# Designing a minibinder for a TrmB family transcriptional regulator

This site on a TrmB family transcriptional regulator from Thermoplasmata poses a mixed chemical problem. Positively charged side chains lie among aromatic rings, while a glycine-rich loop between strands offers little but backbone. A binder must fit all of these and repay the cost of taking polar groups out of water.

Target sequence: MNRSETMDVKAFPKIGANCENAVRCFFDLNQQDLRVYRELLENGPGTAQEIGERIGRDRSTAYRSASKLVANHLAVKLVKNRGGGGIYHVYQAVDPFQVQTLLKEAIEEWYNEVMNVVERTAGELRG

Starting binder, 69 residues: MTREEKIELILLMMKNYGKAMKVFKKFYGENGDFDFEDEADVDYAKFELEEFDDDELEKLLKEILKELA

Co-folded model of the target and the binder:
Amino acid sequence: MNRSETMDVKAFPKIGANCENAVRCFFDLNQQDLRVYRELLENGPGTAQEIGERIGRDRSTAYRSASKLVANHLAVKLVKNRGGGGIYHVYQAVDPFQVQTLLKEAIEEWYNEVMNVVERTAGELRG
Amino acid sequence: MTREEKIELILLMMKNYGKAMKVFKKFYGENGDFDFEDEADVDYAKFELEEFDDDELEKLLKEILKELA
Repeated sequence: MNRSETMDVKAFPKIGANCENAVRCFFDLNQQDLRVYRELLENGPGTAQEIGERIGRDRSTAYRSASKLVANHLAVKLVKNRGGGGIYHVYQAVDPFQVQTLLKEAIEEWYNEVMNVVERTAGELRG
Repeated sequence: MTREEKIELILLMMKNYGKAMKVFKKFYGENGDFDFEDEADVDYAKFELEEFDDDELEKLLKEILKELA
């Protein structure tokens, strides 16, 4: 018996042994993005400049990671007025337990989609 | 023009004209290259423009238009 007997197993997400692997499996995040998340969690909300200083990277690198976190609902972006018409952005990490809830919901959605494929198996085999 | 319209016009000029990009880099102080075929670079440039105050944004727009004239 080999892996070809399990229907499209390669499409199933692969889960590592730690939460970083789970987050990377279900969100499009790299190690730098997770480092930014941890810095925000440990050191509190910050601007892209402040995040960059905390992680030893420039402002644009910090912005790109913070923006990916916001896009994946792992951080929120707070808009503040500077005066004179401009704004600035402060990023805040989403609580780890809320992130866990997001992962559980993502996994459930993925599972339901996969099970829909499984439910069609007999019909597809009959043709 | 609204603030948002100025930002969008500046982004458009930066995408189409290298001279506009050079003016932006002088105002902004950025040392890296921008590639406006890369959405991440466009998003970052917009982020920076949003942080300009109205006077800075107006000065940048005027300087770009002067350079392109």

All structures and binding effects here are computed predictions, with no experimental measurements behind them.

The binder's third helix supplies most of the starting interface, reaching from target helix residues R59, S60, Y63 and R64 to strand residues R82, I87, Y88 and H89. Each mutant is made from and compared with the baseline, the best design up to that point.

## Around the target helix

What happens with F47L+E50S, which shrinks two side chains in the binder's third helix?

Result: The pair is predicted to destabilize the complex. In the baseline, binder F47 rests against target A48, R59, Y63 and H89. Binder E50 lies against target I87, pairs with its backbone and hydrogen bonds to H89. The mutant cannot be placed reliably, so its contacts are unknown, and neither mutation can be blamed alone. The starting design remains the baseline.

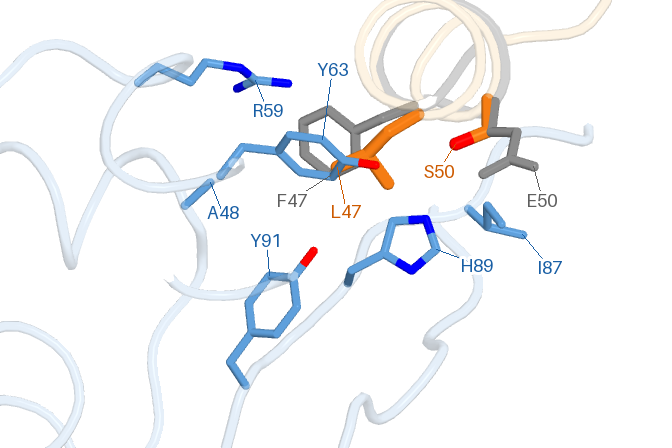
F47L+E50S is laid onto the earlier pose near target R59, Y63, I87 and H89, with old side chains gray, new ones orange and target residues blue. These views use one predicted model apiece and draw its polar contacts as dashes; the text goes by what most predictions agree on, which may be fewer bonds.

How does Y28D+E48L fare, adding an acid to the second helix and removing one from the third?

Result: Predicted affinity is higher, and this mutant becomes the baseline. Binder Y28 has no consistent partner, whereas D28 forms a salt bridge with target R59. At binder position 48, a salt bridge to that arginine gives way to leucine packing. Binder E30 also gains a salt bridge to R59, and Y44 a hydrogen bond. Meanwhile, binder F47 and E51 lose their R59 contacts, and E50 loses its hydrogen bond to target H89. Arginine has a charged tip on a hydrocarbon stem, so acids combined with a nonpolar neighbor plausibly suit it, though this mutant does not separate the two mutations.

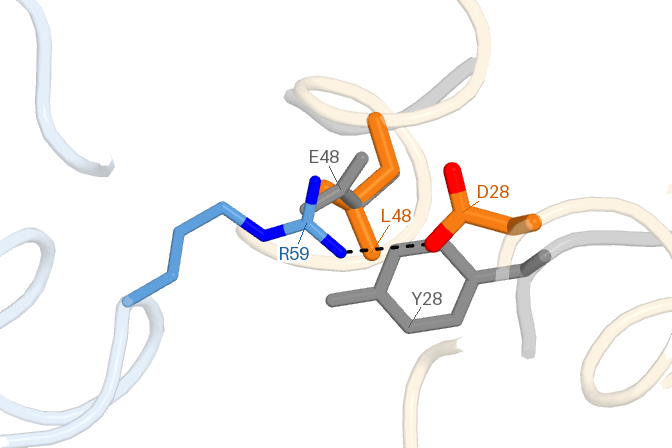
Y28D+E48L is shown around target R59.

What does Y44E do, exchanging a ring in the third helix for an acid?

Result: The mutant is expected to be a much weaker binder. Binder Y44 sits against target S60 and Y63 and hydrogen bonds to R59 and the S60 backbone. With glutamate, no dependable bound arrangement emerges. A negative charge apparently cannot replace the tyrosine's shape and bonding, even close to an arginine.

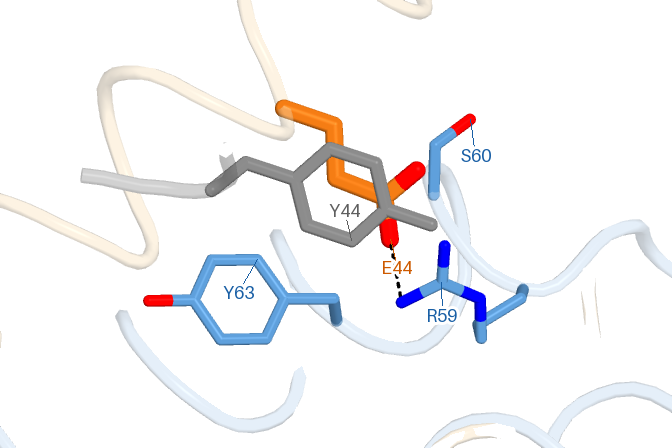
Y44E is shown with target R59, S60 and Y63.

How does the complex respond to L48F, a larger nonpolar side chain in the third helix?

Result: Predicted affinity is lower, so leucine stays. Binder L48 leans on target R59, but the mutant's placement is too uncertain to say what F48 touches. The bulky, rigid ring may fit poorly among the other binder residues gathered around this arginine.

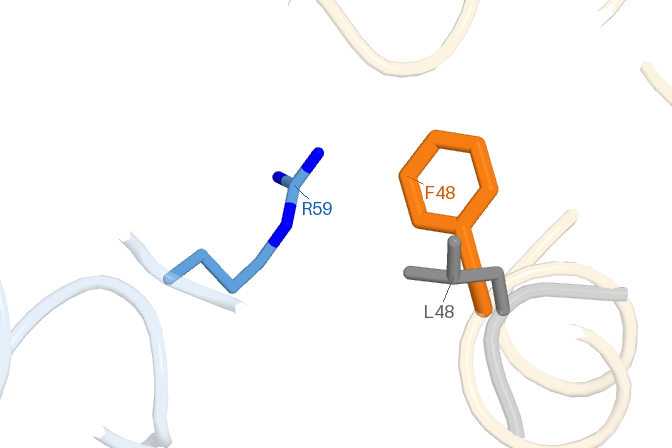
L48F is shown beside target R59.

What follows from E30R+F52Y, two mutations in binder loops?

Result: Together they are predicted to destabilize the complex. Binder E30 forms a salt bridge with target R59, while F52 only grazes target R82 and G86. The mutant has no well-defined position on the target. Repulsion between the new arginine and R59 is a reasonable explanation, but the hydroxyl added at position 52 could also contribute.

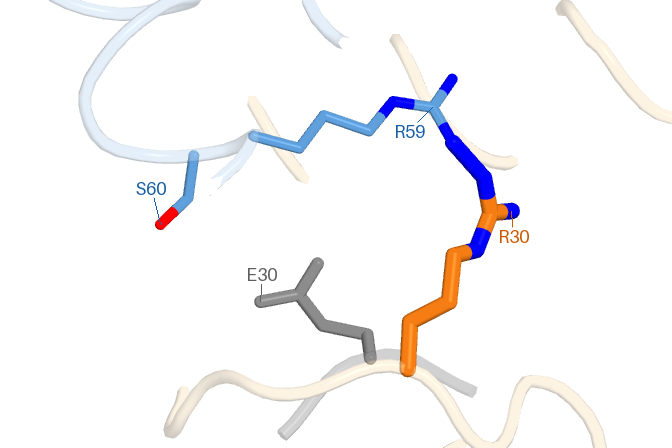
E30R is shown with target R59 and S60.

What is the effect of F47D, which puts a short acid in place of a ring in the third helix?

Result: The mutation is predicted to stabilize the complex greatly, and it joins Y28D+E48L in the baseline. Like the phenylalanine, binder D47 fits against target Y63 and H89, but it adds a hydrogen bond to Y63 and a salt bridge with K77. Elsewhere, binder E51 gains a backbone hydrogen bond with target I87, while binder D54 loses its packing against G84. The likely lesson is that this aromatic patch also has polar partners, which a carboxylate can satisfy and a phenyl ring cannot.

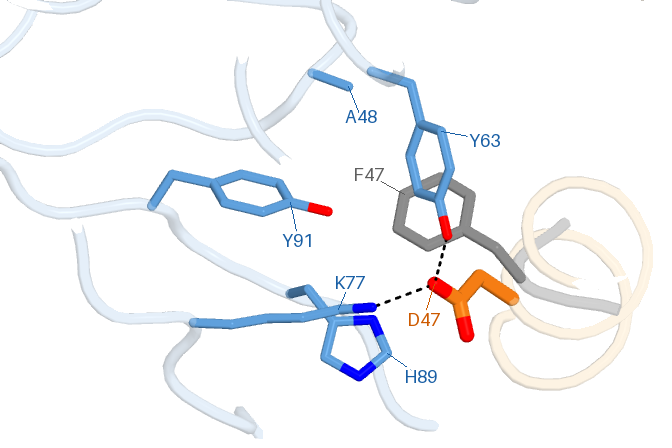
F47D is shown among target A48, Y63, K77, H89 and Y91.

## The target strands and glycine loop

How does D28E+E50K fare, lengthening an acid in the second helix and reversing a charge in the third?

Result: Predicted affinity is far lower. The binder settles in a different pose, where E28 only brushes target G86 and I87 and the salt bridge from position 28 to R59 is gone. Binder K50 has no lasting contact, losing both the packing and the backbone bond that E50 makes with target I87. Lysine may be unwelcome near this basic surface, but either mutation could drive the shift.

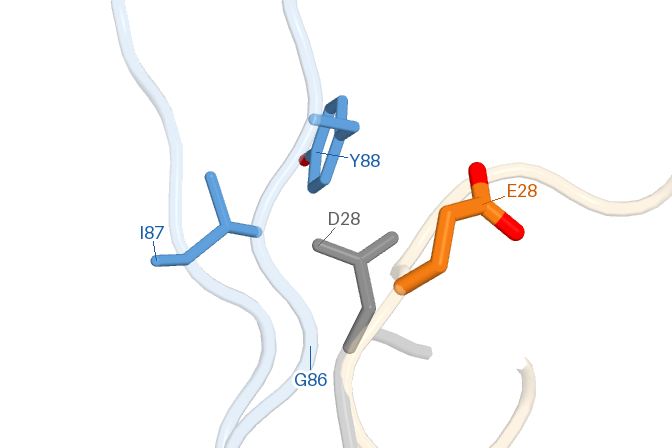
D28E is shown near target G86, I87 and Y88, with the old binder laid onto the new pose.

What happens when E51Y places a ring at the end of the third helix?

Result: A much weaker binder is expected. Binder E51 lies against target Y88, and its backbone hydrogen bonds to R82 and I87. The mutant yields no trustworthy pose. Tyrosine has the same backbone groups, so its bulk or the lost charge may be what unsettles this arrangement.

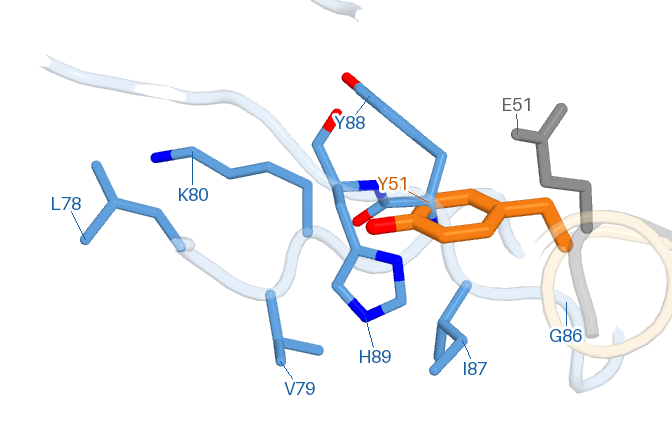
E51Y is laid onto the earlier pose near target K80, I87, Y88 and H89.

What does D53S do in the loop after the binder's third helix?

Result: Predicted affinity is essentially unchanged, and the baseline keeps D53. Serine rests against target G84 just as aspartate does, although binder R3 loses its packing against target G85. The charge at position 53 appears dispensable, which makes sense opposite a glycine.

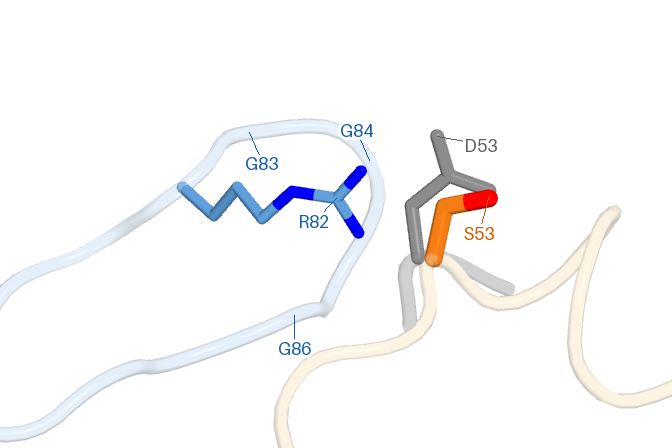
D53S is shown with target R82, G83, G84 and G86.

## Along the binder's third helix

How does the complex respond when Y44F removes a hydroxyl?

Result: The mutation is predicted to destabilize the complex. Binder F44 still contacts target R59, S60 and Y63, but the hydrogen bonds to R59 and the S60 backbone disappear. This points to a useful role for the hydroxyl. The larger penalty for Y44E, on an earlier baseline, suggests that the ring matters too.

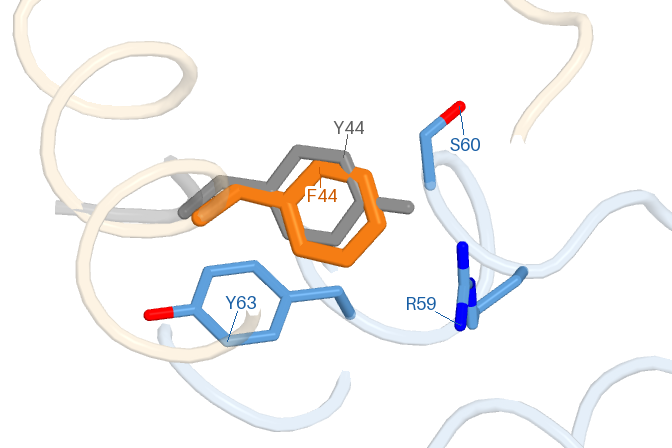
Y44F is shown against target R59, S60 and Y63.

What follows from E50A+E51Y, which replaces neighboring acids?

Result: Predicted affinity is far lower. In the baseline, both binder glutamates pair with the backbone of target I87. E50 also rests on that residue, while E51 engages R82 and Y88. The mutant's contacts cannot be assigned reliably. Since E51Y alone carries a large penalty, the effect of alanine remains unknown.

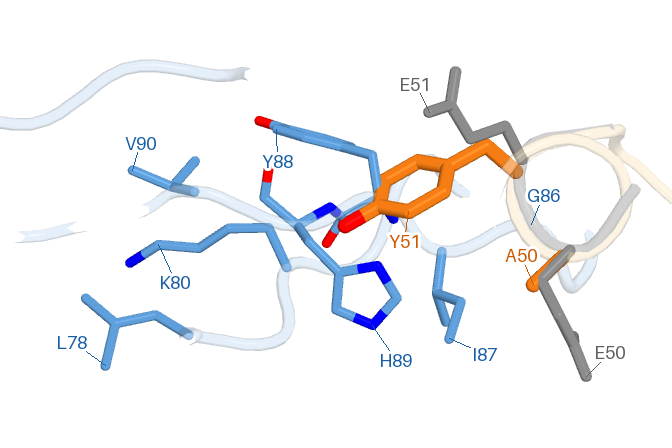
E50A+E51Y is laid onto the earlier pose near target G86, I87, Y88 and H89.

What is the effect of L48E, which restores the starting residue at this position?

Result: The mutant is expected to be a much weaker binder. Binder E48 keeps contact with target R59 and adds a salt bridge, and the backbone of binder D28 gains a hydrogen bond to R59. However, binder Y44 loses its bond to the target S60 backbone. With D28 and E30 already at the arginine, another acid may crowd like charges and be costly to strip of water. This reversal supports a contribution from leucine in Y28D+E48L.

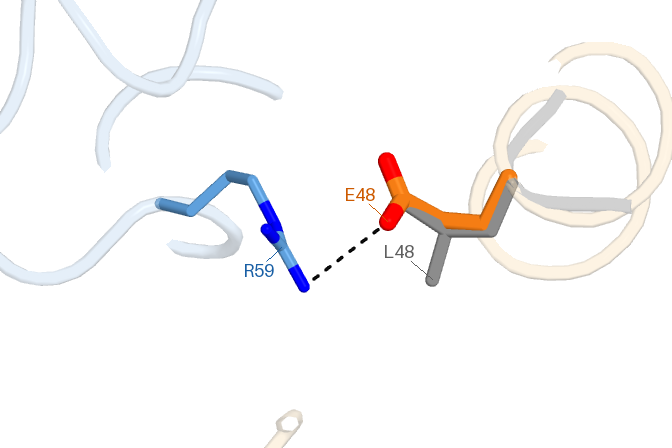
L48E is shown next to target R59.

How does L48Q fare, with a polar but uncharged side chain?

Result: It is predicted to destabilize the complex strongly. Binder Q48 still lies against target R59, and binder Y44 again loses its hydrogen bond to the S60 backbone. Charge repulsion therefore cannot be the whole story at position 48. Taken together, glutamate, glutamine and phenylalanine suggest a preference for a moderately sized nonpolar side chain, perhaps one that helps seat Y44.

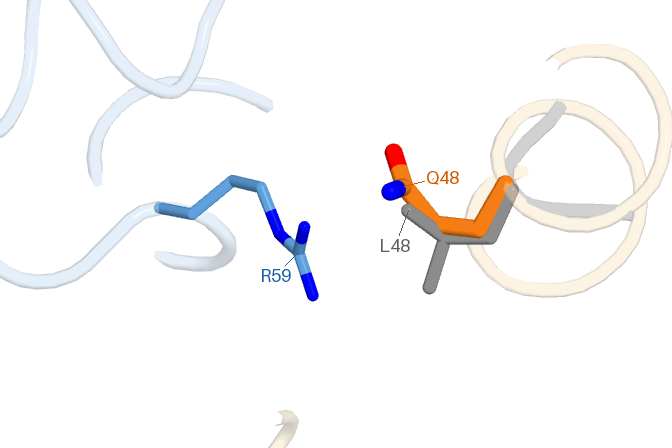
L48Q is shown next to target R59.

## The binder's loops and helix ends

What does D54N do, turning an acid into an amide at the start of the fourth helix?

Result: Predicted affinity is about the same, and D54 is retained. Either binder residue pairs its backbone with that of target G84. Asparagine adds a further hydrogen bond to the G84 backbone without evident benefit, perhaps because it merely replaces a bond to water.

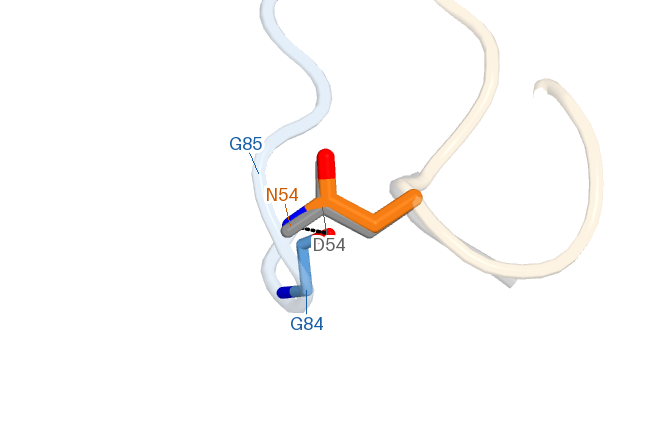
D54N is shown with target G84 and G85.

What happens with N31K+E51Y, a lysine in a loop combined with a tyrosine in the third helix?

Result: The pair is predicted to destabilize the complex greatly. Binder N31 has no persistent target contact, whereas E51 meets target R82, I87 and Y88. Where the mutant sits is uncertain. E51Y could account for the loss by itself, and the lysine does not rescue it.

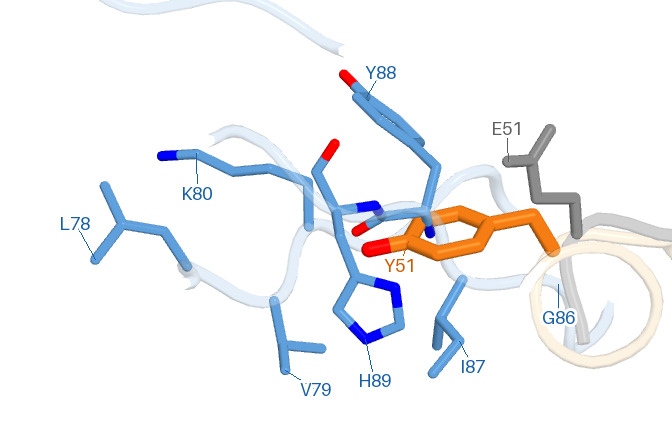
E51Y is laid onto the earlier pose beside target L78, K80, I87 and Y88.

How does D38N+E51Y fare, combining that tyrosine with a neutralized loop acid?

Result: A much weaker binder is expected. Binder D38 forms a salt bridge with target R64, which neutral asparagine cannot reproduce, and E51 is again replaced where it meets the target strands. No reliable pose is available, and any cost of D38N cannot be separated from that of E51Y.

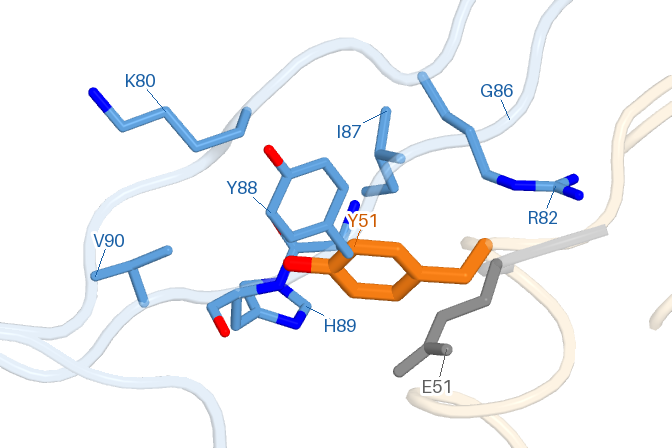
E51Y is laid onto the earlier pose beside target R82, I87, Y88 and H89.

What is the effect of D38P+D53G, which puts proline in one binder loop and glycine in another?

Result: Predicted affinity is far lower. Binder P38 gives up the salt bridge with target R64 and finds no regular partner. Binder G53 only skims target G84, G85 and G86, and binder R3 loses its packing against G85. That R3 contact also disappears in the tolerated D53S mutant, so it is an unlikely explanation. The missing salt bridge, looser contact at position 53 or altered loop flexibility could each contribute.

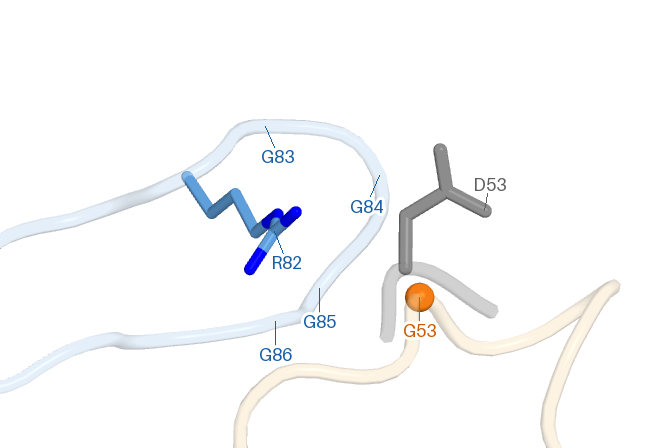
D53G is shown with target R82, G83, G84, G85 and G86.

## The whole interface

The best design overall carries Y28D+F47D+E48L. Its interface is modelled with confidence, and its predicted affinity is far higher than that of the starting design.

Final sequence: MTREEKIELILLMMKNYGKAMKVFKKFDGENGDFDFEDEADVDYAKDLLEEFDDDELEKLLKEILKELA

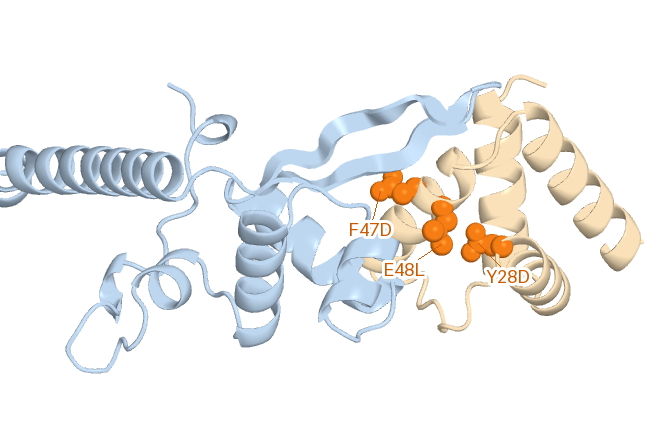
The final complex is shown with the target pale blue, the binder pale orange and the side chains of Y28D+F47D+E48L as orange spheres.

The predictions favor a binder that meets this target's positive charges with well-placed acids: D28 and E30 at target R59, D38 and D41 at R64, and E56 at R82, though none of these is tested alone. The clearest case is binder D47, a short acid that reaches target K77 and Y63 while staying against H89.

Beside target R59, they favor tyrosine at binder position 44, for both ring and hydroxyl, and leucine at 48. Along the strands, they favor keeping binder E50 and E51, whose backbones pair with target I87, with more direct evidence for E51. Opposite the glycine loop, binder positions 53 and 54 tolerate serine and asparagine, respectively.

The mutations to avoid, by these predictions, are those that remove the ring or hydroxyl at binder position 44, put a polar or aromatic residue at 48, or place tyrosine at 51. Charge reversals at 30 and 50, and proline at 38 with glycine at 53, also warrant caution, although that evidence comes only from double mutants.